The target is the phasin domain-containing protein of Croceibacterium mercuriale.

Target sequence: MGEFVSKVEAAVDDFATILAKDGMSGAEVYSRNCEQAARQSNDILDTDYCIAFDMAAMATDLGFAQSTGMPQNIHFKMRAQILDSDYARFAEVSSNRTEIIWTQVNTVLDTSIQAAANRSGY

Starting binder sequence: MSKKEELLEALKGMSQLMEPESVIRLGDSIVAAIKAGKEYDPKDMPPPSNVSGEAAREIQRNLARVVKLIKGDPELQKVVIKPFFLYKMYQK

Predicted structure:
Amino acid sequence: MGEFVSKVEAAVDDFATILAKDGMSGAEVYSRNCEQAARQSNDILDTDYCIAFDMAAMATDLGFAQSTGMPQNIHFKMRAQILDSDYARFAEVSSNRTEIIWTQVNTVLDTSIQAAANRSGY
Amino acid sequence: MSKKEELLEALKGMSQLMEPESVIRLGDSIVAAIKAGKEYDPKDMPPPSNVSGEAAREIQRNLARVVKLIKGDPELQKVVIKPFFLYKMYQK
């Protein structure tokens, strides 16, 4: 139940891991590469993965901006506006697919961030 | 206002007046104290440079508030660790 849930969870864990290793700038590079690779794939799960990654990054960035008064990260702010368009090349995608991904991302994000922070000495 | 909201307000009020490097060093020290089961002493913070006396006083006031709020409170300690972690990760 499968492969979809596993892809979303992996994306969130990968975001947290990359954030802790390479910072938000490293997450941006990964996001761009992920999107590029997903566009070359016929597997909708590759698009799901990248969207979940970008959702994790956007949500984390929004919370940080609100807590600190810092401006939002421009890459993830722009990505957040166009996530649904990533599915334009697929037939018969449910209109609520990004909402389903977001629900799962929101479930695991804090745990993934806390685990990565803890591994980093935080 | 909730204690979580009060904590985040104090962090914001303090960090907005400080150089990013100073926020990172402060965050590392506060987190280290939490991990050691100790209270960070606001007197150990180096004097902030290039700020008015009023700004320096506001930084110290907010720092004292942060330390007071997280004392003996594991949930608020978790709340304060995440912004400091993220602040550092944004500088990489």

All structures and binding effects described here are computed predictions, not measurements.

## Step 1: Y87S

Y87, in binder helix 4, rests against target F64 and T68. Predicted binding shows a large loss relative to the reference, the best design so far and here the starting binder. The variant cannot be placed reliably on the target. Serine is probably too small to cover the surface the ring did.

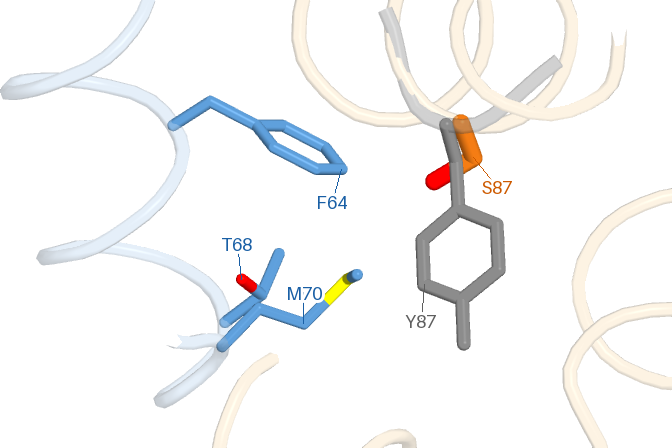
Y87S beside target F64, T68 and M70, with the old side chain gray, the new one orange and target residues blue. In every panel, a dashed line is a polar contact in that particular model; the description keeps to bonds found in a majority of the models.

## Step 2: S15E and Q16T

In binder helix 1, S15 grazes target T68, and Q16 grazes T68 and G69. The modelled complex binds about as tightly as the reference, which is retained. Neither new residue keeps a lasting contact, and binder K12 leaves target S67, suggesting that these peripheral contacts contribute little.

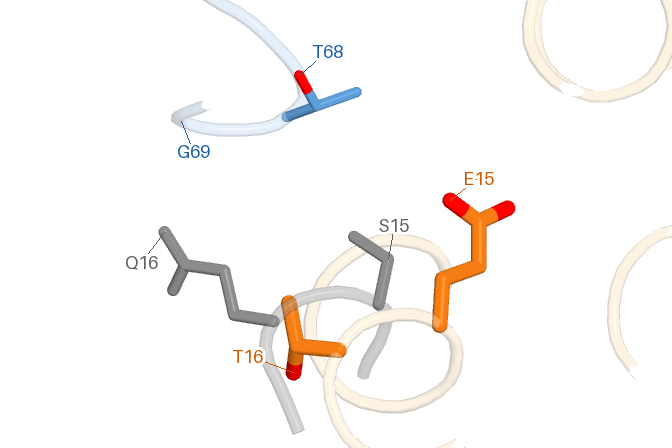
S15E and Q16T near target T68 and G69.

## Step 3: M89L

Binder M89, in helix 4, lies against target L19 and A20 and shares a backbone hydrogen bond with M24. Predicted affinity declines steeply from the reference. No dependable binding arrangement emerges. Leucine is also hydrophobic, but branches closer to the backbone and may fit poorly where flexible methionine sat.

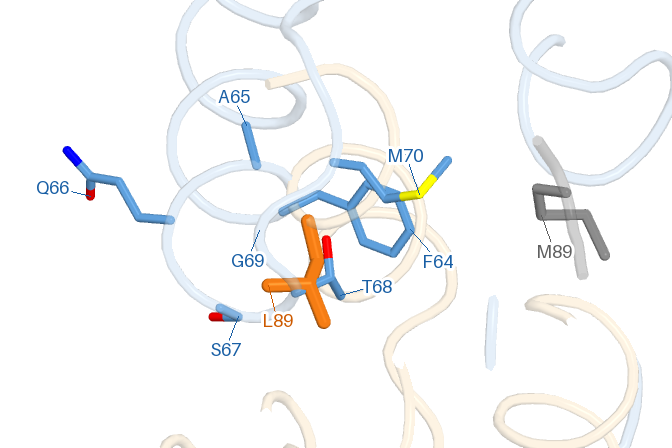
M89L overlaid on the reference's pose, with target residues F64 through M70 drawn.

## Step 4: M89Q

Glutamine now replaces the same methionine beside target L19, A20 and M24. The modelled interface is more stable, and this variant becomes the reference. Q89 keeps methionine's contacts, including the backbone hydrogen bond, while binder Q16 gains a hydrogen bond to the backbone of target T68. Glutamine's similar reach and flexibility may explain the fit, but the local contacts do not explain the gain.

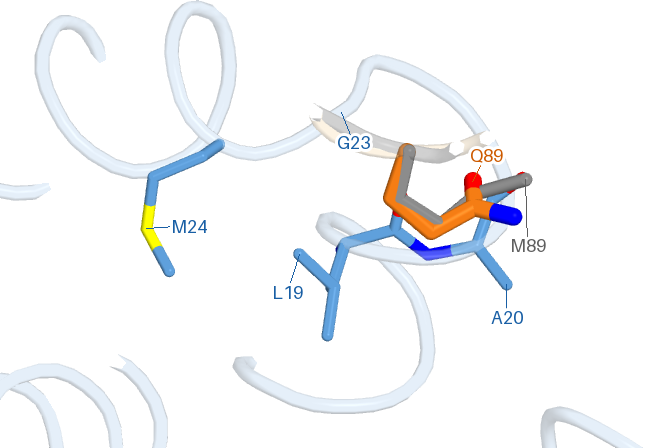
M89Q among target L19, A20, G23 and M24.

## Step 5: L86A

Binder L86, in helix 4, sits against target T60 and F64. The alanine variant is predicted to bind far less tightly than the reference. Its position on the target is uncertain. Trimming leucine to a methyl group probably leaves a gap in the hydrophobic contact.

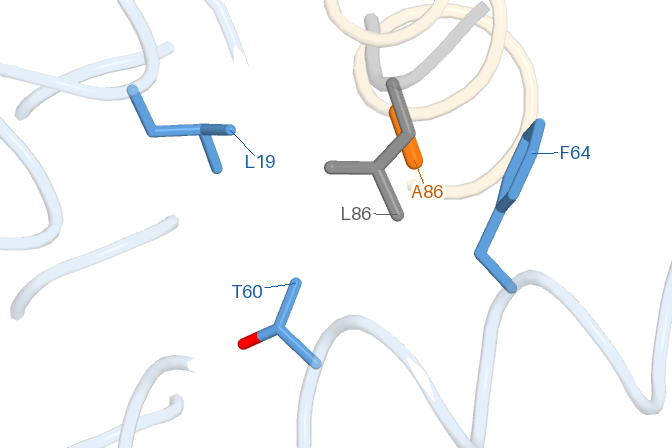
L86A with target L19, T60 and F64.

## Step 6: F85G and Y87L

In binder helix 4, F85 contacts target A20, A117 and Y122, while Y87 meets F64 and T68. Computed binding is judged much worse than the reference's. The prediction settles on no clear complex. Two aromatic rings are gone and glycine may loosen the helix, but neither replacement can be blamed alone.

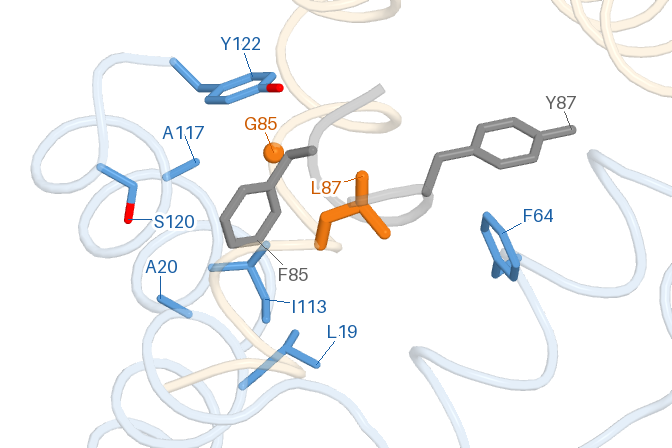
F85G and Y87L overlaid on the reference's pose, near target A20, F64, A117 and Y122.

## Step 7: F85I

Isoleucine alone replaces binder F85, the ring against target A20, A117 and Y122. The predicted result is a large loss of binding relative to the reference. Again no reliable placement is found. Hydrophobicity seems insufficient here, as a shorter, branched side chain lacks the ring's reach and flat face.

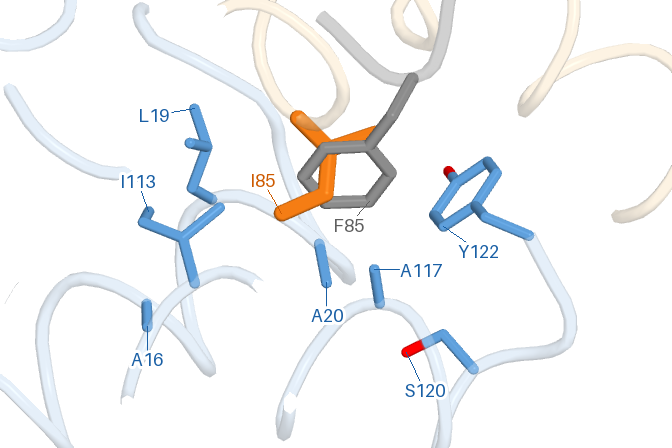
F85I amid target A20, I113, A117 and Y122.

## Step 8: Q16E

Binder Q16, in helix 1, hydrogen-bonds to the backbone of target T68. The complex is expected to bind about as tightly as the reference, which stays in place. Glutamate, lacking the amide donor, only brushes T68, so that hydrogen bond appears dispensable.

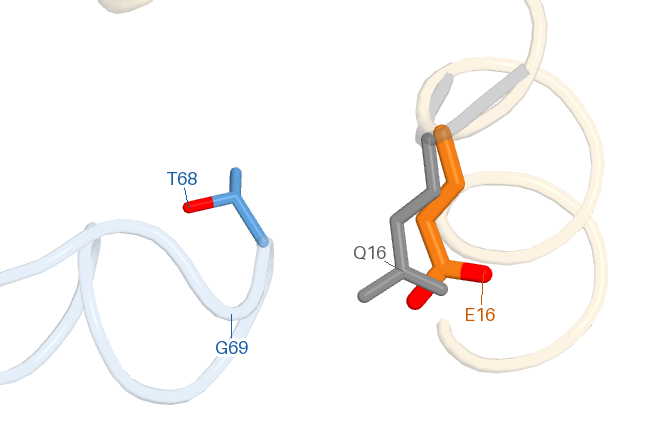
Q16E next to target T68 and G69.

## Step 9: F85W

Tryptophan replaces binder F85, which touches target A20, A117 and Y122. Predicted affinity improves over the reference, and the replacement is carried forward. W85 keeps those partners and adds target L19, I113 and A116. Elsewhere, binder K12 reaches target G69 and binder Q16 loses its hydrogen bond. The larger ring probably fills this hydrophobic site more completely, consistent with the loss on changing to isoleucine.

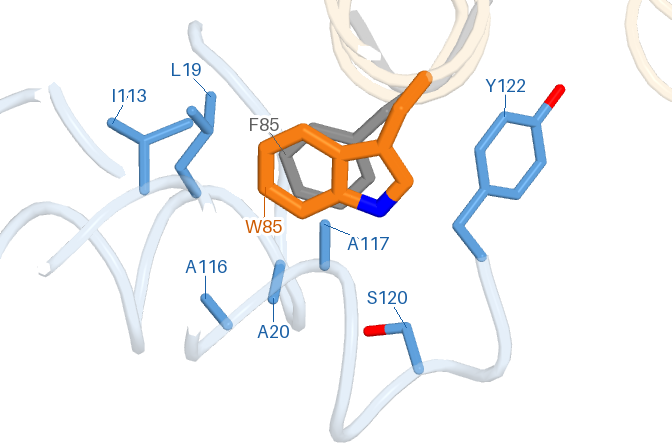
F85W surrounded by target L19, A20, I113, A116, A117 and Y122.

## Step 10: Y40F and K82F

Binder Y40 lies in a loop with no lasting target contact. K82, in helix 4, forms a salt bridge with target D110 and leans on I113. The modelled interface is far less stable than the reference's. F40 stays off the target, and F82 keeps I113 but cannot pair with D110. The lost charge pair is the likelier cause, though an effect of Y40F is not excluded.

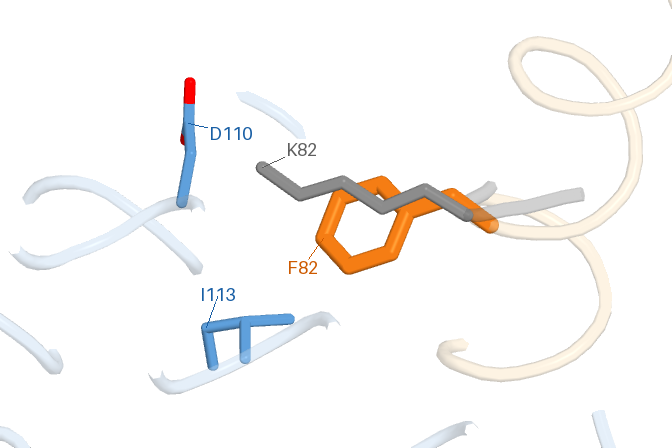
K82F with target D110 and I113.

## Step 11: Q60L and P83F

Neither binder Q60, in helix 3, nor P83, in helix 4, touches the target consistently. The variant is predicted to bind far more tightly and, with both replacements, becomes the reference. F83 now lies against target S67 and T68, while L60 stays clear of the interface. Binder Q16 regains its hydrogen bond, and K12 leaves target G69. The ring adds contact surface, and removing proline may steady the helix, but the credit belongs to the pair because neither is tested alone.

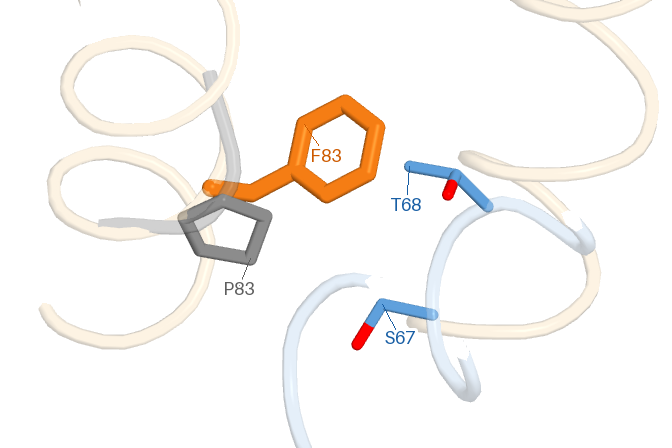
P83F beside target S67 and T68.

## Step 12: K82N and Q89G

In binder helix 4, K82 engages target D110 and I113, and Q89 contacts L19 and A20. Against the reference, computed binding is rated much worse. N82 only skims target Q114, and G89 only skims L19, G23 and M24. Binder Y90 gains a hydrogen bond to the backbone of target D61, which apparently cannot offset the lost salt bridge and packing. Either replacement could be responsible.

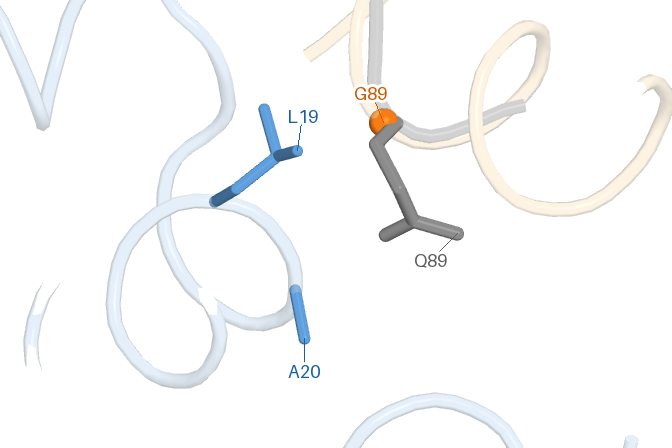
Q89G near target L19 and A20.

## Step 13: K38R

Binder K38 sits in a loop without a persistent target contact. Predicted binding is roughly at parity with the reference, which is kept. Arginine also stays off the target, so preserving the charge at this remote site probably changes little.

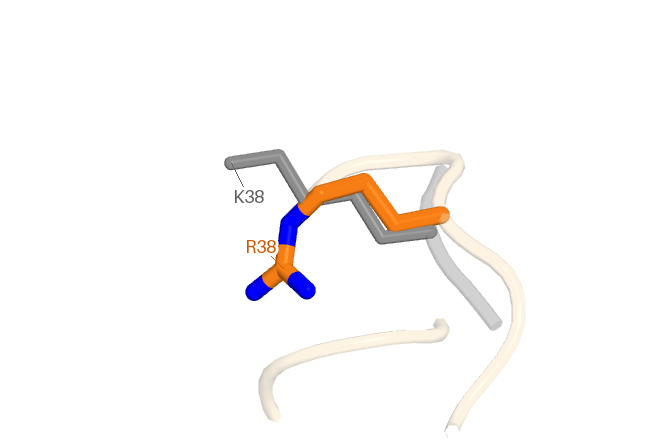
K38R, with no target residue close enough to be drawn.

## Step 14: V31I and K82W

Binder V31, in helix 2, touches target Y122, and K82 meets D110 and I113. The modelled complex binds far less tightly than the reference. I31 keeps Y122, but W82 turns to target G63, F64 and S67, abandoning the salt bridge. Binder K92 gains a backbone hydrogen bond to target S25, while binder F83, K88 and Q89 lose target S67, Y122 and A20, respectively. The bulky ring may shift helix 4, though V31I could contribute.

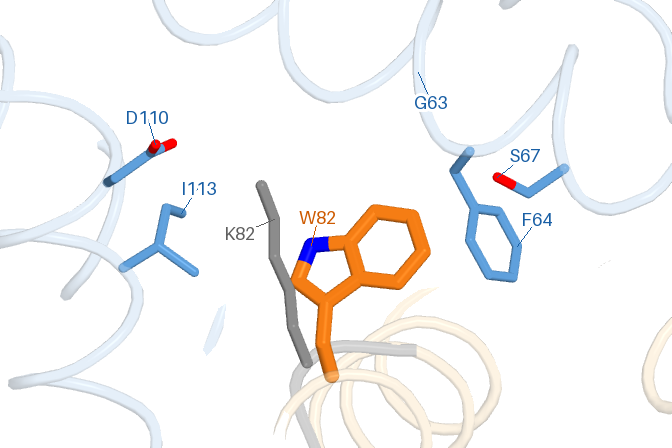
K82W with target G63, F64, S67, D110 and I113.

## Step 15: F84M and K88Y

In binder helix 4, F84 lightly touches target Y122 and K88 lies against it. Predicted affinity falls sharply from the reference. Both new residues make only glancing contact with Y122, and binder Q89 loses target A20. Lysine's flexible chain may follow Y122 better than a rigid ring does, but the two effects are not separated.

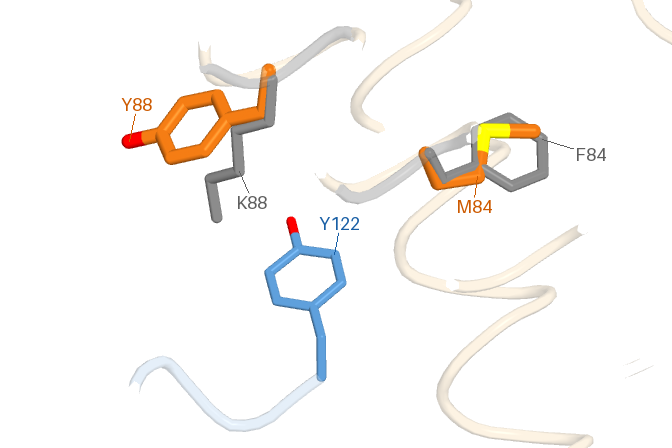
F84M and K88Y around target Y122.

## Step 16: I81F

Binder I81, in helix 4, also contacts target Y122. The modelled interface is less stable than the reference's. F81 still meets Y122, but binder K88 loses it and binder K82 loses target I113. The extra bulk probably disturbs neighboring contacts.

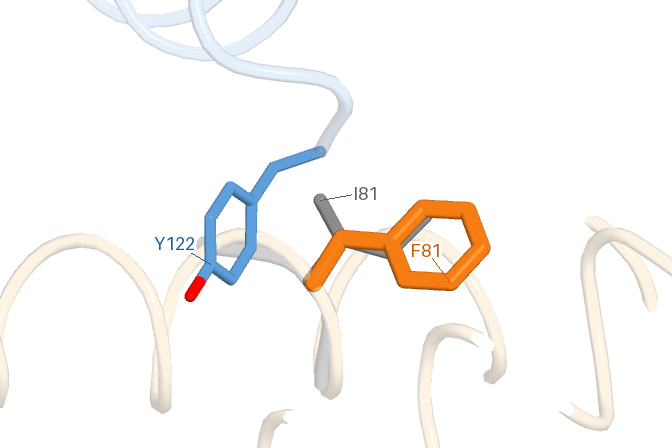
I81F beside target Y122.

## Step 17: Q89K

Binder Q89 rests on target L19 and A20. The lysine variant is expected to bind far less tightly than the reference. Its placement on the target is unresolved. Lysine is flexible like methionine and glutamine, but its charge and extra length probably suit this nonpolar patch poorly.

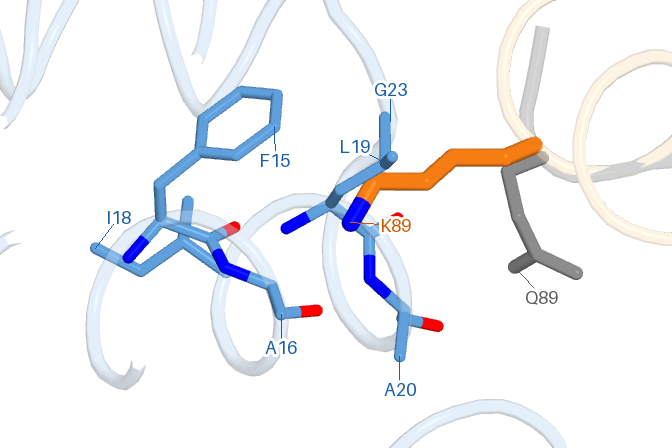
Q89K overlaid on the reference's pose, near target A16, L19, A20 and G23.

## Step 18: Y90F

Binder Y90, in helix 4, contacts target M24 and F64 and hydrogen-bonds to D61. Computed binding is judged worse than the reference's. F90 touches target L19, M24, T60, D61 and F64 but has no hydroxyl. The wider contact apparently fails to make up for the hydrogen bond.

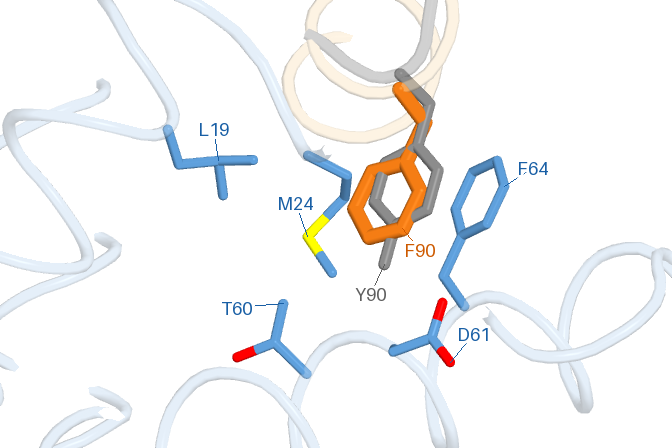
Y90F among target L19, M24, T60, D61 and F64.

## The resulting design

The best design comes from step 11 and carries Q60L, P83F, F85W and M89Q. It is predicted to bind far better than the starting binder, with a confidently modelled interface.

Final binder sequence: MSKKEELLEALKGMSQLMEPESVIRLGDSIVAAIKAGKEYDPKDMPPPSNVSGEAAREILRNLARVVKLIKGDPELQKVVIKFFWLYKQYQK

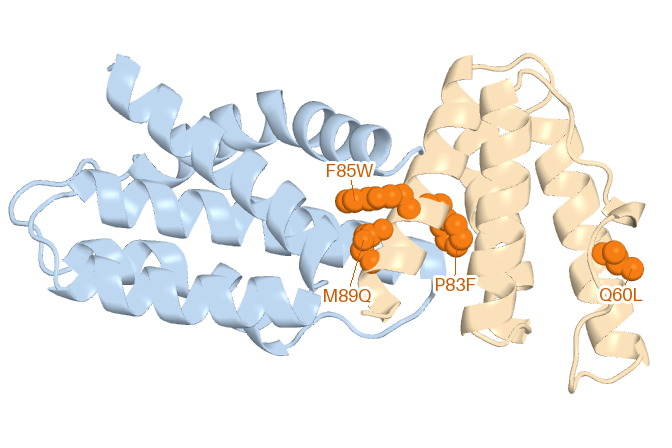
The whole final complex, with the target pale blue, the binder pale orange and side chains that differ from the start as orange spheres.

## What this target wants

The predictions favor an interface carried by binder helix 4. Position 85 prefers a large aromatic, with tryptophan the best tried, spanning target L19, A20, I113, A116, A117 and Y122 and hydrogen-bonding to S120 in the final model. Binder L86 and Y87 supply bulk against target F64, and Y90 adds a hydroxyl for target D61. Position 89 favors a flexible, uncharged side chain, glutamine over methionine, beside target L19 and A20. Phenylalanine at 83, against target S67 and T68, is favored together with leucine at 60.

The predictions also support keeping binder K82 for target D110 and K88 for target Y122, although both were changed only in paired replacements. They disfavor smaller side chains at binder positions 85 to 87, leucine or lysine at 89, and phenylalanine at 81 or 90. The replacements tried at binder positions 15, 16 and 38 make little predicted difference.